The site on this target, a peptidase C51 domain-containing protein from Bacteroidota, posed a mixed chemical problem. Hydrophobic and aromatic side chains lay among charges of both signs, so an antibody Fv had to cover nonpolar surface while accommodating the polar groups beside it. All structures and binding outcomes described here came from computation, not measurement.

Target sequence: MCTELVIAILQKFVDINPTDKQRIRIITKQNIQNLIKNNSPIPQGVHYALIAKGVGTSIEKEDVLAGDFVQFWTETWGHCGIVKSIDVENNQMELYSSFPSTNGYGIQKFSIPSYCYFVRLK

Starting Fv: VH: EVQLVESGGGLVQPGGSLRLSCAASGFTFSDYIMHWVRQAPGKGLEWVASIVPSTGKTSYADSVKGRFTISADTSKNTAYLQMNSLRAEDTAVYYCAREKPFRLDLNFSFDYWGQGTLVTVSS VL: DIQMTQSPSSLSASVGDRVTITCRASQSIYNNLAWYQQKPGKAPKLLIYSASTLQSGVPSRFSGSRSGTDFTLTISSLQPEDFATYYCQQDDIFKFVFTFGQGTKVEIK

Predicted starting complex, target first:
């Protein structure tokens, strides 16, 4: 869902192979919360994929700009998208993302969770 | 001042070839996706091709695939359209256009256009 | 492929009139729609991007809106310099292709 929008945008600029797609889609049988606890890069999704591919730069939330890619997790669910805007002071961000309730893709507002990884395409 | 200047248009016979140039100035050329858009006499706009100058990634309209090649030379701030196997229906004014960076907003609109160059494919 | 259906194909209006032009997308494109103005013998000029955001230097009488897959360009009070052809445009981000509407010619009545 949200990963397909991220893949589509990335494919505009770079070639995305099957391994990149697996990393973006976070394809794993392992428990995500355990992977987070153990500092695995797998839950980082698009951040992991772009860093591993050598085409991304990790971005701290204070330095985020529109067009940066993001993967985050709460205790119960994860999501990804492309940053439209970020308000670090109020712990809010707007993402272009795909979600079942949006009938496609659109802008949605999110709080910034503690597990939240931003990456910029080089 | 952003400027895009097309050149290389002219009269060519069916089956012939022509190379268009789009000289860019007033901006960092490698940061912007470049497009060719054509307009047949009395008709609407038709997107033709796109290039990402920094990576060389290209895309083409179905009507020109296999016949047209878009390219860019970042050292010359110039995009090119090589047109082969030309047909009468390729007769049009050809514009080059610059895409707004997606990082400002998730949009792919064309914010600056050249004045166009006329290609006439006729016996 | 995403089709854009632009309407009307032409209209006649007087200076001061409110003018409305519509584009419908065949599927959801969110706000990935732009509006262009083209005068005879000239290149197109970007008016509106992201469905409703005014390009720098464009007069505030121009506005854009979206309702689902229906997009509207409105000129609140038509001026003599606004007689032109208007095009909507979208990109298909999943195929990296672009589609323009057929155009709407706005003529003096």
């Amino acid at each position: 869902m949200c990963t397909e929008l991220v893949i589509a945008i990335l494919q505009k600029f770079v070639d995305i192979n099957p391994t990149d797609k697996q990393r973006i889609r976070i394809i794993t049988k392992q428990n995500i919360q355990n992977l987070i606890k153990n500092n695995s890069p797998i839950p980082q999704g698009v951040h992991y994929a772009l860093i591993a591919k050598g085409v991304g730069t990790s971005i701290e939330k204070e330095d985020v700009l529109a067009g940066d890619f993001v993967q985050f997790w709460t205790e119960t669910w994860g999501h990804c998208g492309i940053v439209k805007s970020i308000d670090v002071e109020n712990n809010q961000m707007e993402l272009y993302s795909s979600f079942p309730s949006t009938n496609g893709y659109g802008i949605q507002k999110f709080s910034i969770p503690s597990y939240c990884y931003f990456v910029r395409l080089k | 001042e952003v400027q895009l200047v097309e050149s290389g248009g002219g009269l060519v016979q069916p089956g012939g070839s022509l190379r268009l140039s789009c000289a860019a100035s007033g901006f960092t050329f490698s940061d912007y996706i470049m497009h060719w858009v054509r307009q047949a006499p009395g008709k609407g706009l038709e997107w033709v091709a796109s290039i990402v100058p920094s990576t060389g990634k290209t895309s083409y309209a179905d009507s020109v695939k296999g016949r047209f090649t878009i390219s860019a030379d970042t050292s010359k701030n110039t995009a090119y359209l090589q047109m082969n196997s030309l047909r009468a229906e390729d007769t049009a004014v050809y514009y080059c256009a610059r895409e707004k960076p997606f990082r400002l907003d998730l949009n792919f609109s064309f914010d600056y256009w050249g004045q166009g160059t006329l290609v006439t494919v006729s016996s | 492929d995403i089709q854009m259906t632009q309407s009307p194909s032409s209209l006649s209006a007087s200076v001061g009139d409110r003018v409305t032009i519509t584009c419908r997308a065949s599927q959801s494109i969110y706000n990935n729609l732009a509006w262009y103005q083209q005068k005879p013998g000239k290149a197109p000029k970007l008016l509106i991007y992201s469905a409703s955001t005014l390009q720098s230097g464009v007069p505030s009488r121009f506005s854009g809106s979206r309702s689902g897959t229906d997009f509207t360009l409105t000129i609140s009070s038509l001026q003599p310099e606004d007689f032109a052809t208007y095009y909507c445009q979208q990109d298909d981000i999943f195929k990296f292709v672009f589609t323009f509407g057929q155009g709407t010619k706005v003529e003096i009545k």

Binder residues carry the prefix H: (heavy chain) or L: (light chain), and target residues carry none. Numbering is sequential along each chain and follows no antibody scheme.

In the starting model, a target helix presented Ala8, Ile9, Lys12 and Phe13 to the binder. Lys12 formed salt bridges with H:Glu99 and L:Asp91, while CDR-H3 also reached Asp68 and Tyr96 on the strands. Each step was compared with the parent sequence, the best design up to that point.

## Step 1: H:106 and L:93

Mutating H:Leu106 to Asp and L:Ile93 to Tyr was computed to be strongly unfavorable. Both original residues had packed against Ile9, and H:Leu106 also against Tyr96, but the variant could not be placed reliably on the target. A carboxylate on this nonpolar surface was a plausible cause, although the two effects were not separated.

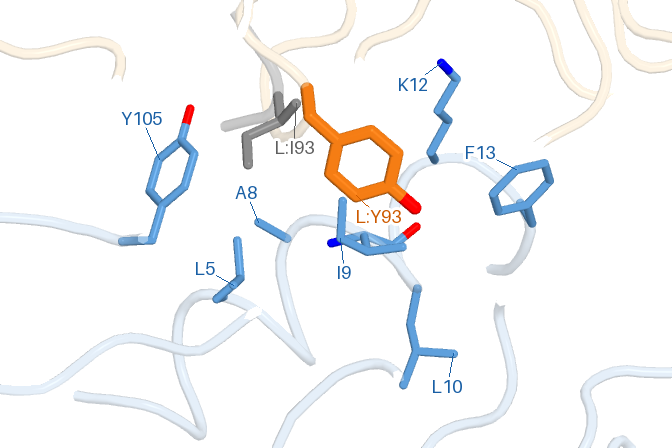
L:Ile93 to Tyr near Ala8, Ile9 and Lys12, overlaid on the parent pose, with the old side chain gray, the new one orange and target residues blue. These views use one predicted model apiece and draw its polar contacts as dashes; the text follows the consensus of the predictions, so the two can differ.

## Step 2: H:108

H:Phe108 to Tyr was expected to reduce affinity. The phenyl ring had rested against Ile9 and Lys12, whereas the tyrosine variant had no dependable binding mode. The added hydroxyl may have lacked room or a hydrogen-bond partner, and phenylalanine was kept.

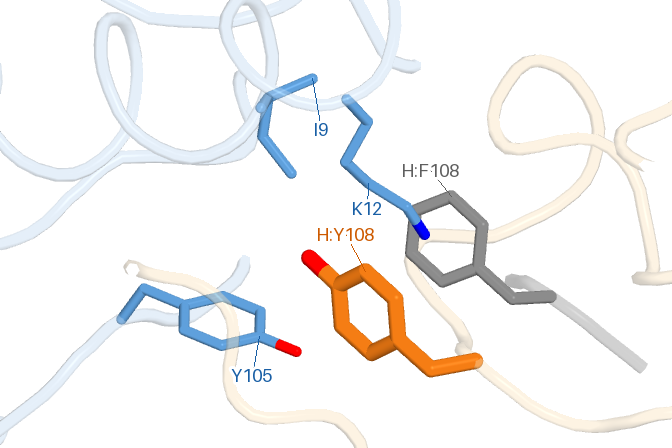
H:Phe108 to Tyr, with Ile9, Lys12 and Tyr105.

## Step 3: H:106

Replacing H:Leu106 with Phe was computed to be favorable. The ring kept the contacts with Ile9 and Tyr96 and extended to Tyr105. Hydrogen bonds to Tyr96 from the H:106 backbone and from H:Asp105 were lost, which suggested that fuller coverage of this hydrophobic patch outweighed them. The variant became the parent sequence.

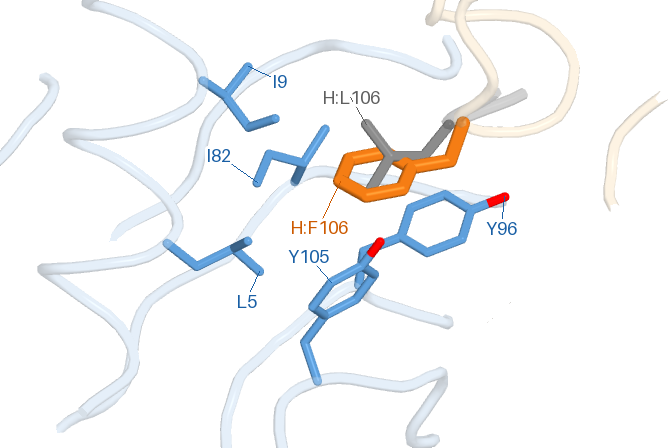
H:Leu106 to Phe, with Ile9, Ile82, Tyr96 and Tyr105.

## Step 4: H:99 and H:105

Together, H:Glu99 to Gln and H:Asp105 to Leu were expected to reduce affinity sharply, and no reliable complex emerged. H:Glu99 had formed a salt bridge with Lys12, while H:Asp105 only grazed Tyr96. Neutralizing a partner of Lys12 was the more obvious liability, but a change in loop shape from the leucine could not be excluded.

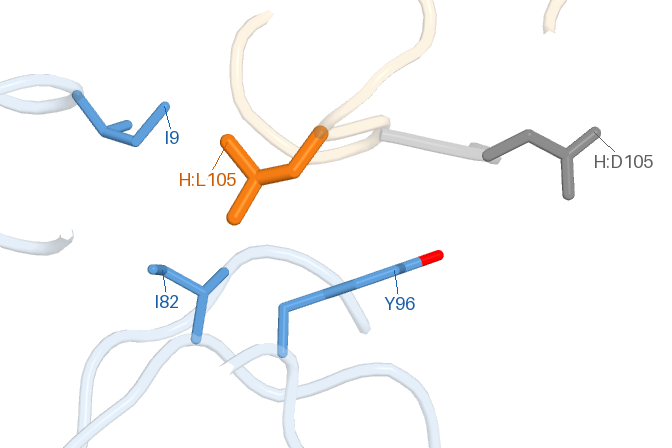
H:Asp105 to Leu, overlaid on the parent pose, with Ile9, Ile82 and Tyr96.

## Step 5: H:52 and L:94

The combination of H:Val52 to Tyr and L:Phe94 to Tyr was expected to enhance affinity. H:Tyr52 lay against Phe13, as valine had, but offered a broader aromatic face. L:Tyr94 added Glu4 and Leu5 to the existing Ala8 contact, and L:Phe96 shifted from Lys12 to Ala8 and Gln11. Either tyrosine could have supplied the gain, and both were carried forward.

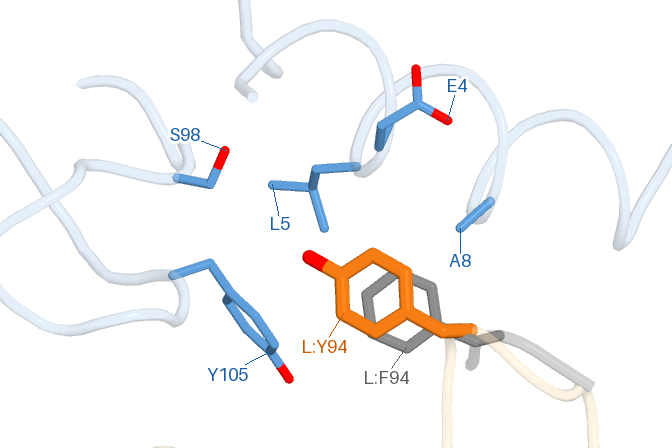
L:Phe94 to Tyr, with Glu4, Leu5 and Ala8.

## Step 6: H:102

For H:Phe102 to Tyr, the computed effect was favorable. The ring stayed against Ile9, Phe13 and Phe69, and the residue now also touched Gly67 and hydrogen-bonded to its backbone. H:Lys57 exchanged packing on Gln11 for a bond to its backbone. The new hydroxyl apparently found a polar partner without sacrificing ring packing, and the mutation was retained.

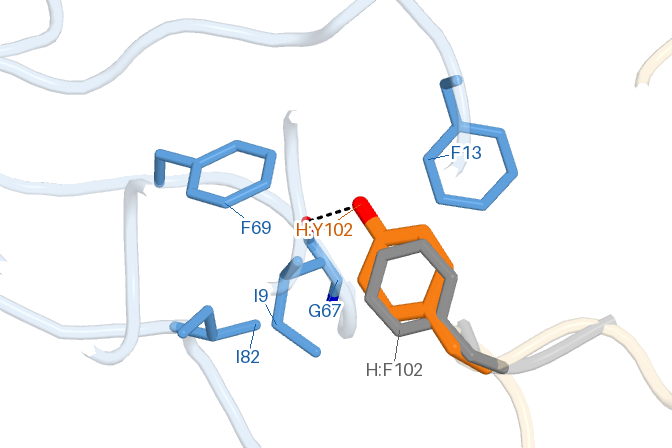
H:Phe102 to Tyr, with Ile9, Phe13, Gly67 and Phe69.

## Step 7: H:57, H:106 and L:94

A variant combining H:Lys57 to Gly, H:Phe106 to Leu and L:Tyr94 to Arg was computed to be highly unfavorable, and its position on the target was uncertain. Glycine removed the side chain that had engaged the Gln11 backbone and Asp15, leucine reversed step 3, and arginine replaced a ring lying on Glu4 and Ala8. The loss could not be assigned to any one change.

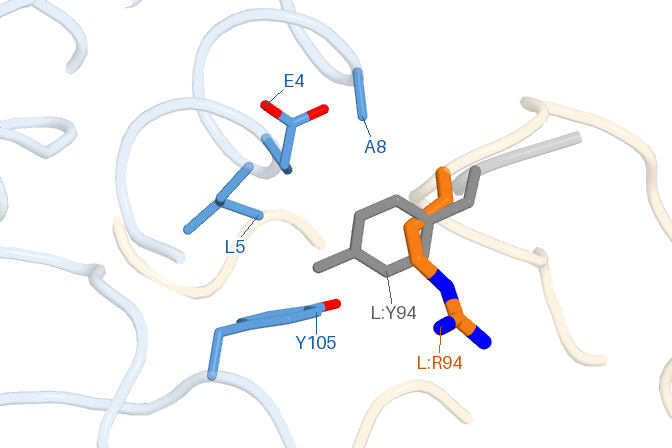
L:Tyr94 to Arg, overlaid on the parent pose, with Glu4, Leu5 and Ala8.

## Step 8: H:54 and L:29

H:Ser54 to Asn with L:Ile29 to Gly was expected to enhance affinity. Position H:54 made no persistent contact before or after. L:Gly29 brushed the loop from Thr102 to Tyr105, which isoleucine had not steadily touched, while L:Tyr30 lost contact with Gly106. These small changes did not explain the gain, though glycine may have let CDR-L1 settle differently. Both mutations entered the parent sequence.

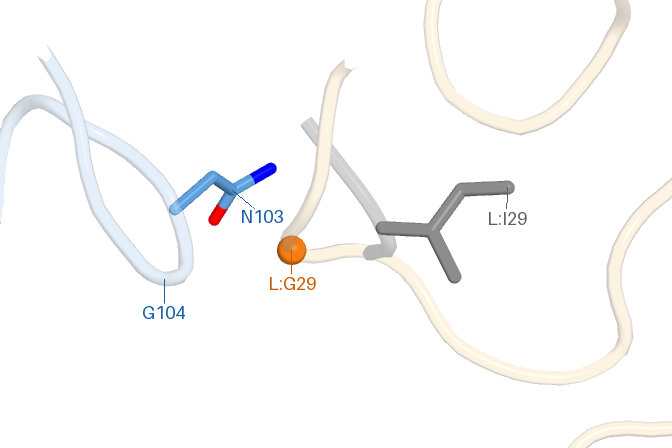
L:Ile29 to Gly, with the earlier binder overlaid on the new pose beside Asn103 and Gly104.

## Step 9: H:52 and H:103

A large reduction in affinity was expected from H:Tyr52 to Asp plus H:Arg103 to Tyr, which yielded no convincing pose. The first exchanged the ring on Phe13 for a charge. The second removed an arginine that had paired with Asp68 and bonded to the Ala66 backbone, despite lying near the like-charged Arg120. Either change could have been costly.

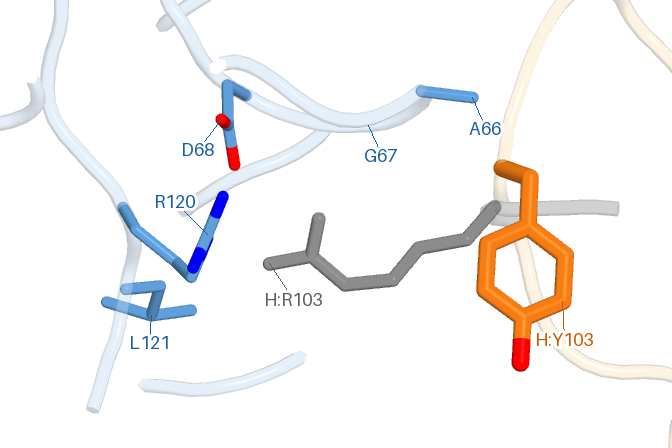
H:Arg103 to Tyr, overlaid on the parent pose, with Ala66, Asp68 and Arg120.

## Step 10: H:52

On its own, H:Tyr52 to Lys was computed to be strongly unfavorable. Lysine still touched Phe13, but H:Lys57 traded its Gln11 backbone bond and its packing on Asp15 for a salt bridge with Asp15, and H:Arg103 lost its bond to Ala66. A flexible, charged chain was evidently a poor substitute for the ring, perhaps also because Lys12 lay nearby.

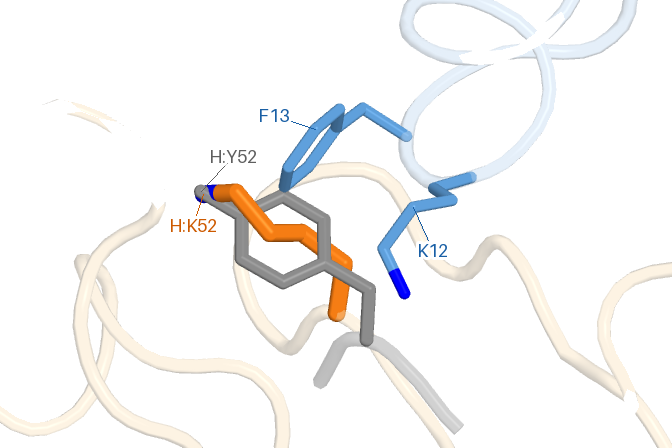
H:Tyr52 to Lys, with Lys12 and Phe13.

## Step 11: H:52, L:29 and L:96

Introducing H:Tyr52 to Arg, L:Gly29 to Leu and L:Phe96 to Asn was expected to reduce affinity greatly. Arginine kept the Phe13 contact and bonded to the Lys122 backbone, but H:Lys57 rearranged as in step 10. L:Leu29 made no steady contact, and L:Asn96 gave up Ala8 and Gln11 for a marginal approach to Lys12. The new polar contacts seemingly could not offset the combined changes, including the removal of two rings.

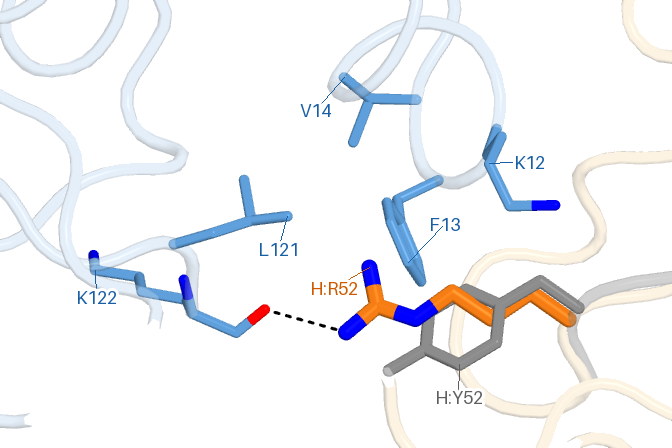
H:Tyr52 to Arg, with Lys12, Phe13 and Lys122.

## Step 12: H:57, H:100 and L:97

Taken together, H:Lys57 to Gln, H:Lys100 to Arg and L:Val97 to Thr were computed to be favorable. Lysine had hydrogen-bonded to the Gln11 backbone, while glutamine bonded to the backbones of Gln11, Val14 and Asp15 and packed along Gln11 to Val14. H:Thr55 also gained packing on Phe13. An amide can both donate and accept hydrogen bonds, which probably suited this exposed main chain. The other two positions had no lasting target contact, although indirect effects remained possible. All three mutations were adopted.

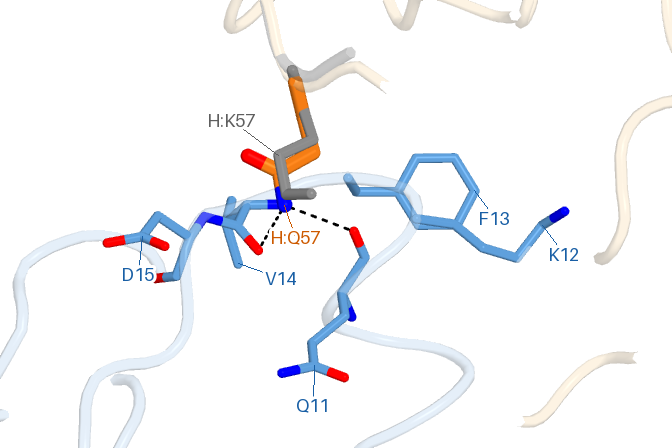
H:Lys57 to Gln, with the segment from Gln11 to Asp15.

## Step 13: H:108

The mutation H:Phe108 to His was expected to reduce affinity substantially. Histidine stayed against Lys12 and hydrogen-bonded to it but lost Ile9, while L:Phe96 moved from Ala8 and Gln11 to Lys12. Together with step 2, this suggested that the position was best served by a wholly nonpolar ring.

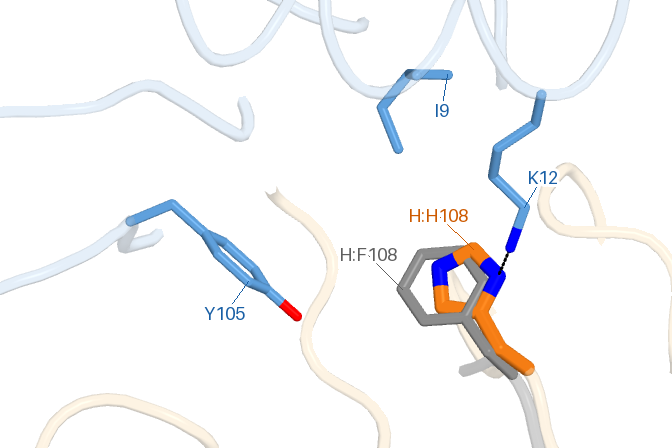
H:Phe108 to His, with Ile9, Lys12 and Tyr105.

## Step 14: H:106 and L:30

Pairing H:Phe106 to Tyr with L:Tyr30 to Phe gave a strongly unfavorable computed result. H:Tyr106 kept Ile9 and Tyr96 but lost Ile82 and Tyr105, and L:Phe30 no longer held against Tyr105. Both changes thus withdrew packing from the same target ring, a likely reason for the decline, though their shares were unresolved.

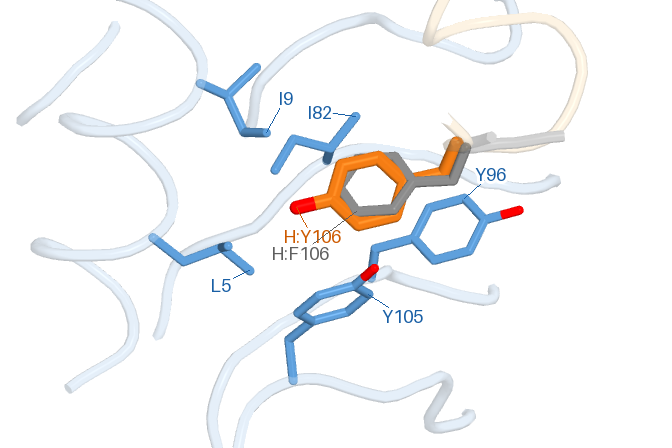
H:Phe106 to Tyr, with Ile9, Ile82, Tyr96 and Tyr105.

## Step 15: H:57, H:106 and L:29

Reverting H:Gln57 to Lys, H:Phe106 to Leu and L:Gly29 to Ile was expected to reduce affinity. Lysine formed a salt bridge with Asp15 but made none of the backbone bonds of glutamine. Leucine lost Ile9 and Ile82, isoleucine lost a faint contact with Asn103, and L:Tyr94 left Glu4. The result agreed with the earlier gains without isolating any of them.

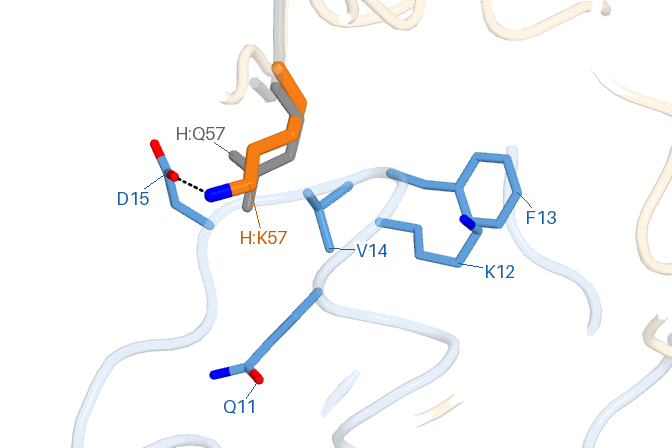
H:Gln57 to Lys, with the segment from Gln11 to Asp15.

## Step 16: H:52, H:105 and L:28

The set H:Tyr52 to Leu, H:Asp105 to His and L:Ser28 to Tyr was computed to be very unfavorable and left the binding geometry unresolved. H:Tyr52 had covered Phe13, whereas H:Asp105 and L:Ser28 had made only glancing contact with Tyr96 and Asn103, respectively. Losing the ring may have mattered, as may the added bulk at the other two positions.

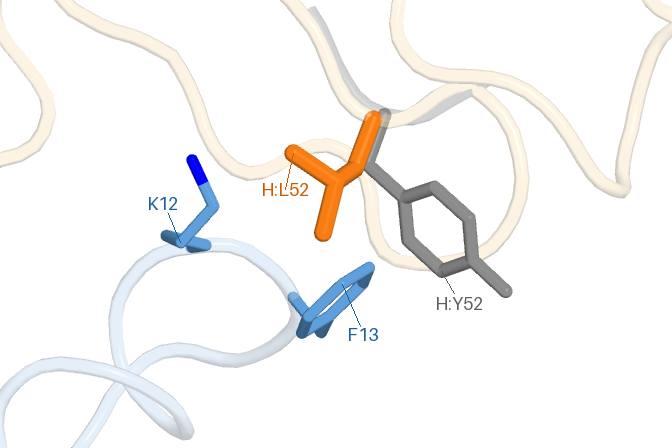
H:Tyr52 to Leu, overlaid on the parent pose, with Lys12 and Phe13.

## The resulting design

The best design was the one from step 12, which accumulated the mutations of steps 3, 5, 6, 8 and 12. Its interface was modelled with confidence, and it was expected to have much higher affinity than the starting Fv.

Final Fv: VH: EVQLVESGGGLVQPGGSLRLSCAASGFTFSDYIMHWVRQAPGKGLEWVASIYPNTGQTSYADSVKGRFTISADTSKNTAYLQMNSLRAEDTAVYYCARERPYRLDFNFSFDYWGQGTLVTVSS VL: DIQMTQSPSSLSASVGDRVTITCRASQSGYNNLAWYQQKPGKAPKLLIYSASTLQSGVPSRFSGSRSGTDFTLTISSLQPEDFATYYCQQDDIYKFTFTFGQGTKVEIK

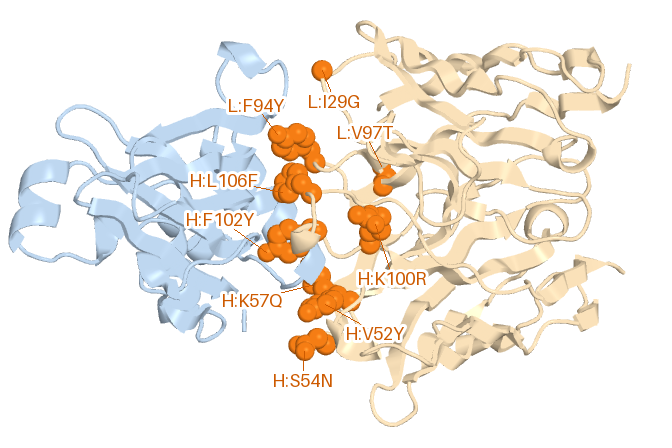
The final complex, with the target pale blue, the binder pale orange and the side chains that differ from the start as orange spheres.

## What the predictions favored

The predictions favored aromatic coverage of the hydrophobic surface around Ile9 and Phe13. Phenylalanine suited H:108, against Ile9 and Lys12, and H:106, where it spanned Ile9, Ile82, Tyr96 and Tyr105. Tyrosine suited H:52, against Phe13, and H:102, where the Gly67 backbone offered a hydrogen-bond partner. With less direct support, L:Tyr94 and L:Phe96 covered the helix around Ala8, and L:Tyr30 covered Tyr105.

The favored polar groups had specific partners: H:Glu99 with Lys12, H:Arg103 with Asp68, and H:Gln57 with the backbone of Gln11, Val14 and Asp15. These residues, like the small L:Gly29, were tested only in combinations, so their individual value remained an inference.

The clearest changes to avoid were a more polar ring at H:108 and lysine at H:52, and every variant that replaced H:Phe106 or H:Tyr52 also fared worse. In these predictions, a new hydrogen bond or salt bridge did not make up for lost packing on the hydrophobic center of the site.